Side-chain changes in a minibinder against a plant PH domain protein

The target was a pleckstrin homology (PH) domain-containing protein from green plants (Viridiplantae), possibly represented here by just one domain. The binder was a 66-residue miniprotein.

Target sequence: MASFWRAVMGSSTEPDALADGVEFWSNPERGGWLTKQGEYIKTWRRRWFVLKQGKLFWFKDHVVNRSSVPRGVIPVATCLTVKGAEDVINRQFAFELSTHRETMYFIADSEKEKEEWINSIGRSIVQHSRSITEREVVDYDSARVAEASRDQ

Starting binder: MSLVERLLELLRKYGVKVYRVSEDSEGLISISTDQGTVFVLDGKFVLAPASRKSYDKFEKVVRDVQ

Structure prediction before any mutation:
């Protein structure tokens, strides 16, 4: 039986729509195993992750070709932060990726893999998110300057 | 002063220990620190704090960058 959420999102969640023309099976920026939390506290599942062209895909199996169907996809442009999360979930090599809708947690196989994933994802966010850093720089001081000018 | 130089100055000011600055073949600069990493590319930057606690120091850096 197809899931209810899939029926509601069916026109936008077809395999072609998930990939959106990205050839995830060739020349990825990074590929590798991560243990991802599916439901909060319930399950940790090992997934093969592929980062390419501003999207993070994951699969049940590491053999990825053009006919493979991603279990999910996250456009990195929707990501607000990527950061270590060992102090949040008390697991070695843990990191988090926060989007508009949720925070996702991952466990890498080593400190090196954790750092390389954070680096790869952070790089992809910087490449695909043009205006976020400029706004963060300006917001605090701009509000104070505007208030000072108004007092005149 | 460049964005990288300004970020390094502020990181030092707020007690963040910088281990290394590296640049890859596409011009991505990674500033590795004891509190996490800052990625810089084409006048933009992204913070990757090592923990939520580390975020507080990076937030001050963002606030003061010009």

The site on the target combined a helix face running from K114 to Q127, the loop beyond it (S129 to S131), and a strand from T81 to G84, with V88 and E96 nearby. All structures and binding effects described here came from computation, and none was measured. Each step mutated the current lead, meaning the best design up to that point, and was compared with it.

1. The first step combined L28W and V46L. In the starting binder, L28 on strand 2 lay against target R123, and V46 on strand 4 against target I125 and V126. Predicted binding was reduced, and both mutations were dropped. The model could not place the variant reliably, so its contacts were unknown. Both replacements were larger, and either may have crowded the target helix.

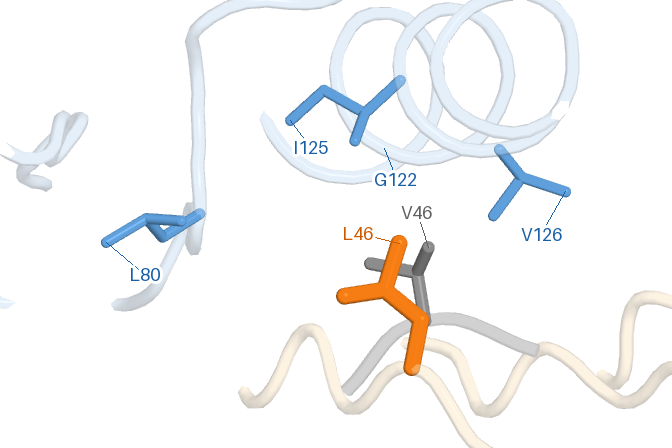
Binder V46L near target L80, G122, I125 and V126, with the old side chain gray, the new one orange and target residues blue. Throughout, dashed lines are the polar contacts of just the one model drawn; the description keeps to bonds found in a majority of the models.

2. K44I replaced a strand 4 lysine that hydrogen-bonded to the backbone of target V126 and leaned on target R130. The variant was less likely to bind, by the model, and was set aside. No dependable bound arrangement emerged. An isoleucine side chain cannot donate a hydrogen bond, so losing that link to the end of the target helix was a plausible cause.

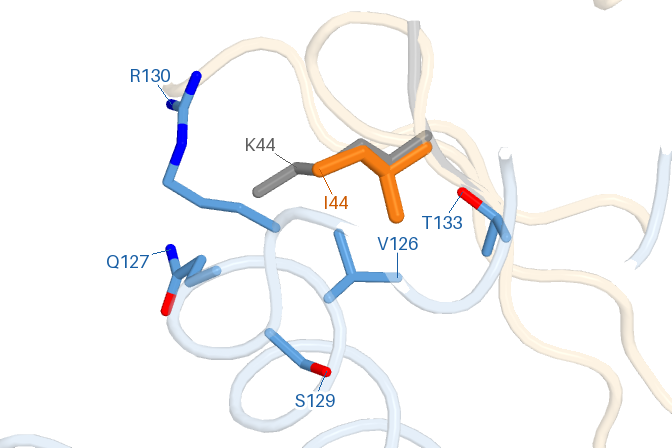
Binder K44I, overlaid on the earlier pose, beside target V126, S129 and R130.

3. P49Y and K53N came together. Binder P49, on strand 4, touched target K83 and shared a backbone hydrogen bond with target G84, while binder K53, on helix 2, only grazed target D87. Predicted binding was essentially unchanged, so the starting design remained the current lead. Y49 kept the proline's contacts, and N53 had no lasting partner. Binder L28 gained contact with target Q127, and binder R52 with target D87. The mutations may each have been neutral, or may have offset one another.

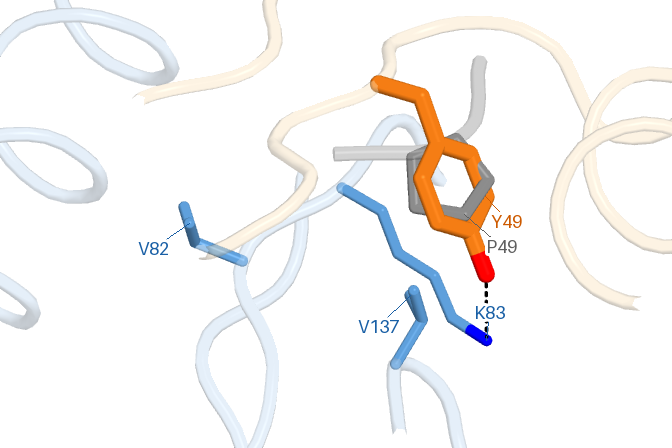
Binder P49Y with target V82, K83 and V137.

4. Next came F39M with A48S. Binder F39, on strand 3, rested on target N119 and G122, and binder A48, on strand 4, brushed target V82, K83 and I118. The pair was predicted to destabilize the complex and was not kept. The variant's position on the target was uncertain. Glycine leaves a flat patch on a helix, which a ring may cover better than flexible methionine, although the polar serine could also have been responsible.

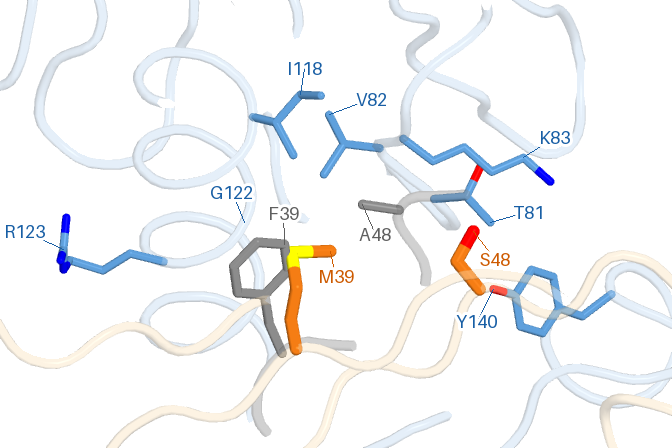
Binder F39M and A48S among target V82, K83, I118, G122 and R123.

5. P49A changed only the proline beside target K83 and G84. Predicted binding improved greatly, and this variant became the current lead. A49 gave up the packing against K83 but formed backbone hydrogen bonds with target V82 as well as G84. Binder L28 also reached target V126 and Q127, and binder V46 reached target G122. Proline lacks a backbone NH, so its removal probably let the strands pair more easily. Tyrosine had supplied an NH in step 3 without net benefit, suggesting that small size mattered too.

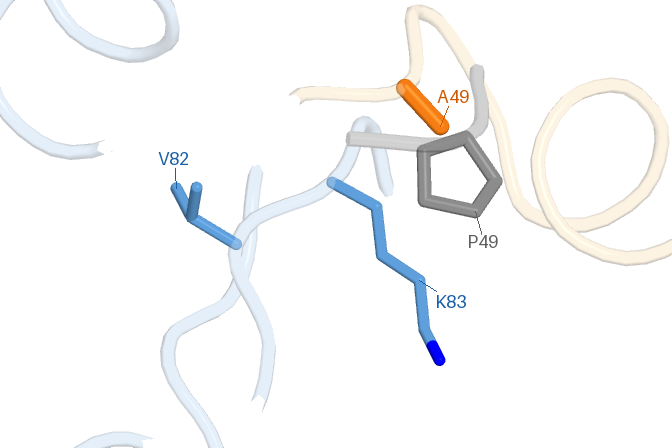
Binder P49A alongside target V82 and K83.

6. F39L and L41Q both altered strand 3. In the current lead, F39 covered target N119, G122, R123 and V126, and L41 met target V126 and Q127. This variant was expected to be a much weaker binder and was discarded. The model found no convincing placement for it. Removing the ring and making its neighbor polar probably eroded the hydrophobic surface facing the helix, but the two effects could not be separated.

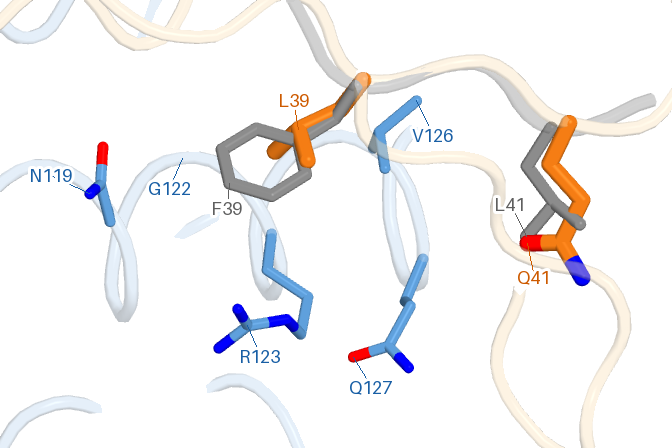
Binder F39L and L41Q, superposed on the earlier pose, with target N119, G122, R123, V126 and Q127.

7. F39V was paired with Y55L. Binder F39 lay across the target helix as before, and binder Y55, on helix 2, rested against target T81 and K83. Predicted binding fell sharply, leaving the current lead in place. No trustworthy structure was obtained. Each mutation exchanged an aromatic ring for a smaller branched side chain, which may have left gaps over the target's helix, its strand or both.

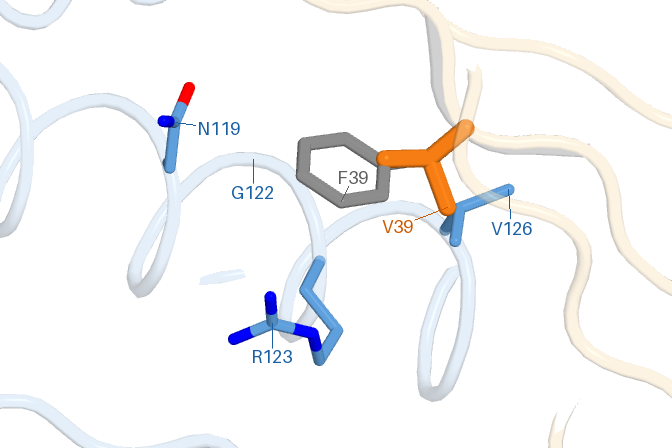
Binder F39V, placed on the earlier pose, facing target N119, G122, R123 and V126.

8. This step introduced K44R and A50K. Binder K44 hydrogen-bonded to the backbone of target V126, and A50, in a binder loop, used its own backbone to bond with target K114. By the model, the variant was more likely to bind, and it became the current lead. Both bonds survived, and R44 added a hydrogen bond to target S129 and packed against R130 despite their like charges. The backbones of binder R52 and K53 gained bonds to target D87. Arginine's broader hydrogen-bonding group may have suited the target loop, though neither mutation was tested alone.

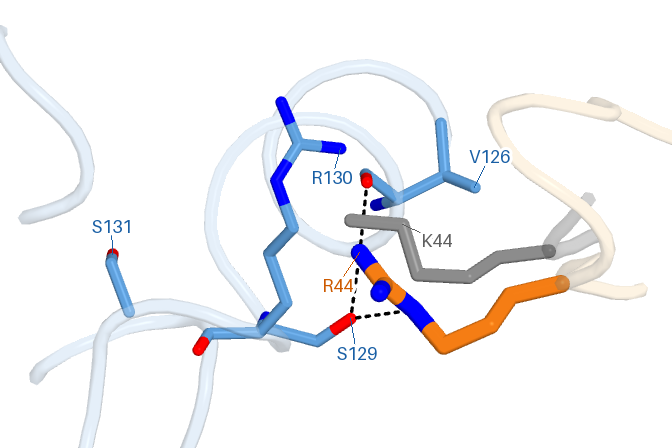
Binder K44R next to target V126, S129, R130 and S131.

9. E26K and Y55F followed. E26, in a binder loop, had no consistent contact with the target, whereas binder Y55 lay on target T81 and K83. Together the mutations were predicted to stabilize the complex greatly, and both entered the current lead. F55 kept the same partners, and K26 still had none. Binder K50 now formed a salt bridge with target E115, while backbone bonds from binder R52 to target G84 and D87, and from binder K53 to D87, disappeared. The contacts at the mutated positions did not explain the gain, though the new salt bridge may have contributed.

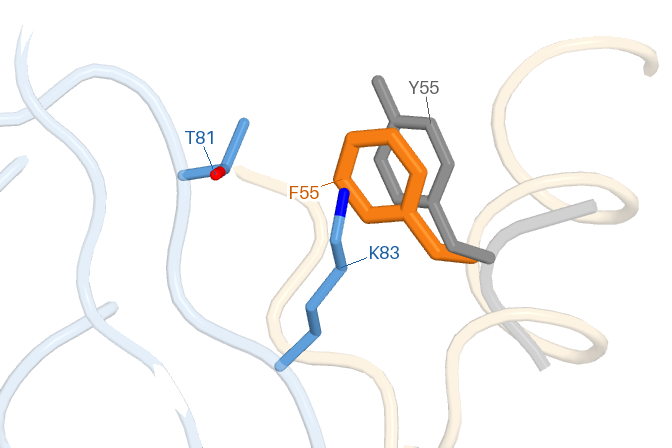
Binder Y55F at target T81 and K83, with the old binder overlaid on the new pose.

10. L28S was combined with A48Y. Binder L28 touched target R123 and Q127, and binder A48 sat against target I118. The variant was far less likely to bind, by the model, and was rejected. Its binding geometry remained unresolved. Tyrosine may have been too large for the space beside I118, and serine too short and polar to replace leucine's packing.

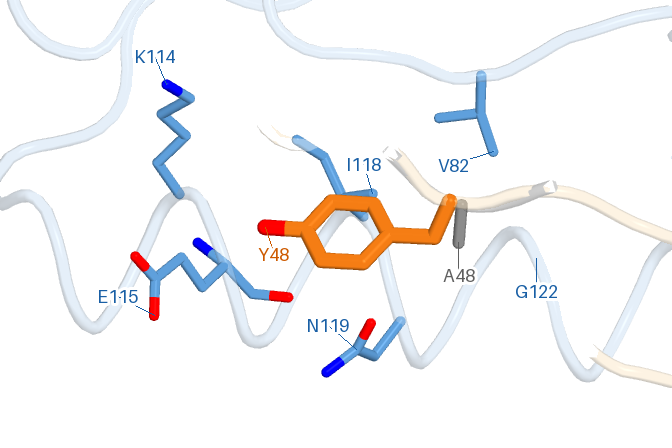
Binder A48Y, overlaid on the earlier pose, among target V82, K114, E115 and I118.

11. A49S added a hydroxyl to the binder residue whose backbone paired with target G84. Predicted binding was reduced, so alanine stayed. S49 retained the backbone bond, and the contacts offered no clear explanation. One possibility was that the hydroxyl lost access to water at the strand junction without finding a partner.

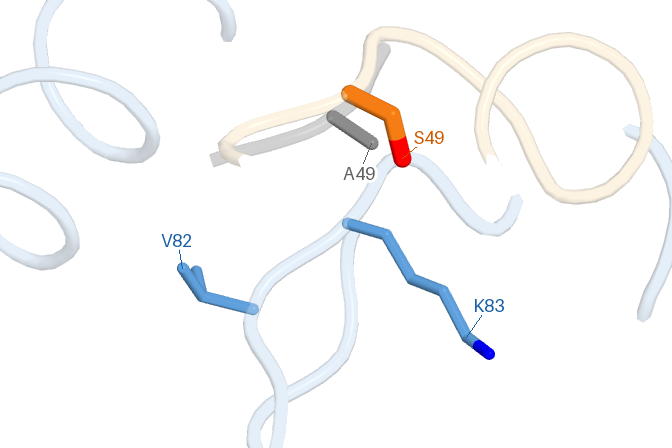
Binder A49S beside target V82 and K83.

12. V46F enlarged the binder valine nestled against target G122, I125 and V126. The result was expected to be a weaker binder and was not carried forward. F46 kept those neighbors and also reached target L80, T81 and V82, but the binder shifted, and its R44 stopped packing against target S129. The ring probably made room for itself at the expense of the overall fit, consistent with the leucine variant in step 1.

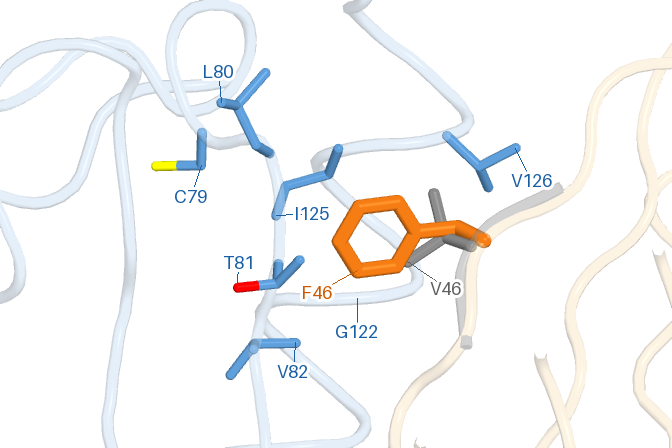
Binder V46F with target L80, T81, V82, G122, I125 and V126.

13. R44E and F55L were made together. Binder R44 hydrogen-bonded to the backbones of target V126 and S129 and lay along S129 to S131, while binder F55 covered target T81 and K83. Predicted binding was greatly reduced, and the current lead stood. E44 formed a salt bridge with target R130 but lost the backbone bonds, and L55 lost T81. Glutamate cannot donate hydrogen bonds to backbone carbonyls, and the new charge pair apparently did not make up for the combined losses.

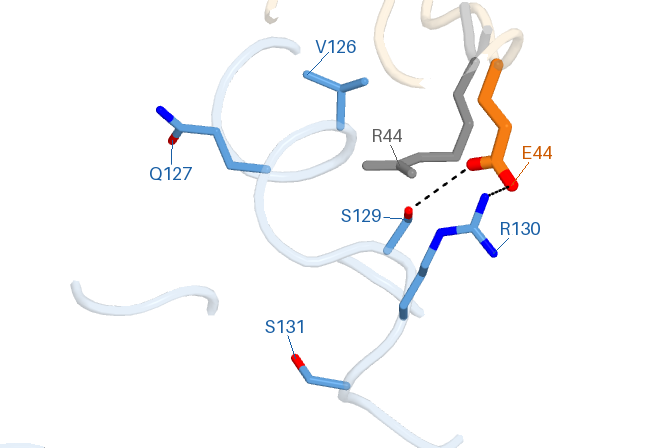
Binder R44E near target V126, S129, R130 and S131.

14. D42P was tried with V46F. D42, in a binder loop, made no stable contact with the target, and binder V46 met target G122, I125 and V126. The combination was predicted to destabilize the complex severely and was dropped. P42 had no steady partner either, while F46 reached target L80 and V82 but left G122. The binder shifted again: its L28 lost target Q127, its F39 lost target N119, and its R44 lost the bond to target V126. Because the penalty exceeded that of V46F alone, proline may have added strain in the loop.

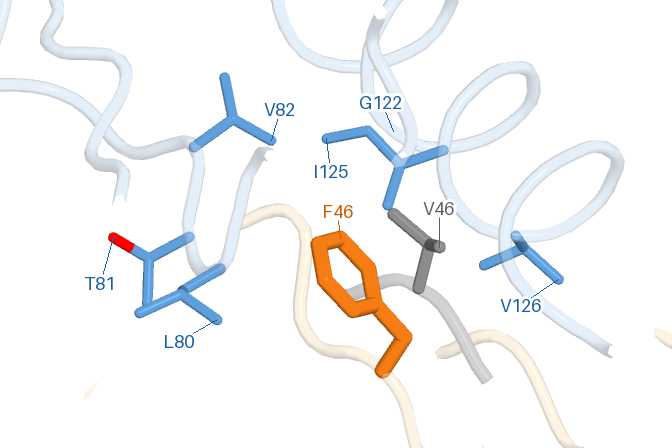
Binder V46F amid target L80, V82, G122, I125 and V126.

15. R44K and R52E changed two binder arginines. R44 engaged target V126 and the following loop. R52, on helix 2, formed a salt bridge with target E96 and touched target V88 and the like-charged K83. Predicted binding stayed about the same, and the current lead was retained. K44 kept only contact with target S129, and E52 merely skimmed target K83, G84 and V88. Either the lost interactions were worth little, or relief of the repulsion near K83 balanced them.

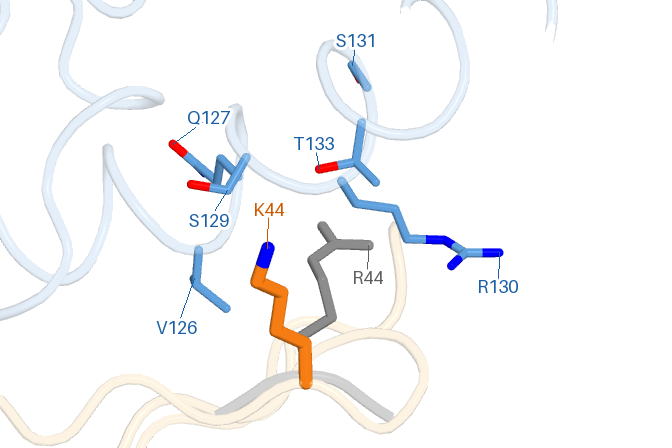
Binder R44K with target V126, S129, R130 and S131.

16. L8A accompanied F55L. Binder L8, on helix 1, had no persistent target contact, and binder F55 rested on target T81 and K83. A far weaker binder was predicted, and neither mutation was kept. A8 likewise had no regular partner, and L55 again held K83 but lost T81. Binder R44 traded its packing and backbone bond at target S129 for a different hydrogen bond to that residue. Loss of the ring was a likely contributor, although L8A may also have loosened the binder's own fold.

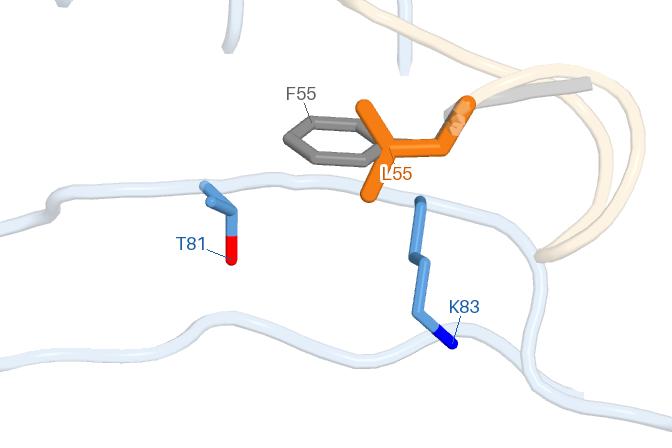
Binder F55L against target T81 and K83.

The best design overall came from step 9 and carried E26K, K44R, P49A, A50K and Y55F. It was expected to be a much stronger binder than the starting design, and its interface was modelled with confidence.

Final binder: MSLVERLLELLRKYGVKVYRVSEDSKGLISISTDQGTVFVLDGRFVLAAKSRKSFDKFEKVVRDVQ

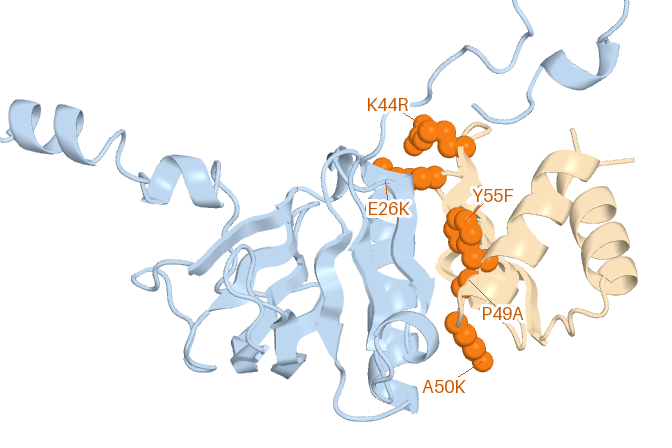
The whole final complex, with the target pale blue, the binder pale orange and the side chains that differ from the start as orange spheres.

Against this target, the predictions favored a closely fitted hydrophobic surface over the helix, made of binder L28, F39, L41, V46 and A48, with binder T37 hydrogen-bonding to target N119. Along the target strand, they favored alanine at binder position 49, backbone-paired with target G84, which was the only gain traced to a single mutation. Aromatic rings at binder positions 39 and 55 and a small residue at 48 also appeared preferred, though that evidence came from paired mutations.

At the edges, the predictions favored a long hydrogen-bond donor, arginine or lysine, at binder position 44, and the best design placed K50 against target E115. They argued against extra bulk at binder position 46 and against proline or serine at 49. Isoleucine at 44 was also disfavored, as, less certainly, were glutamate there, proline at 42, and polar replacements within the hydrophobic surface.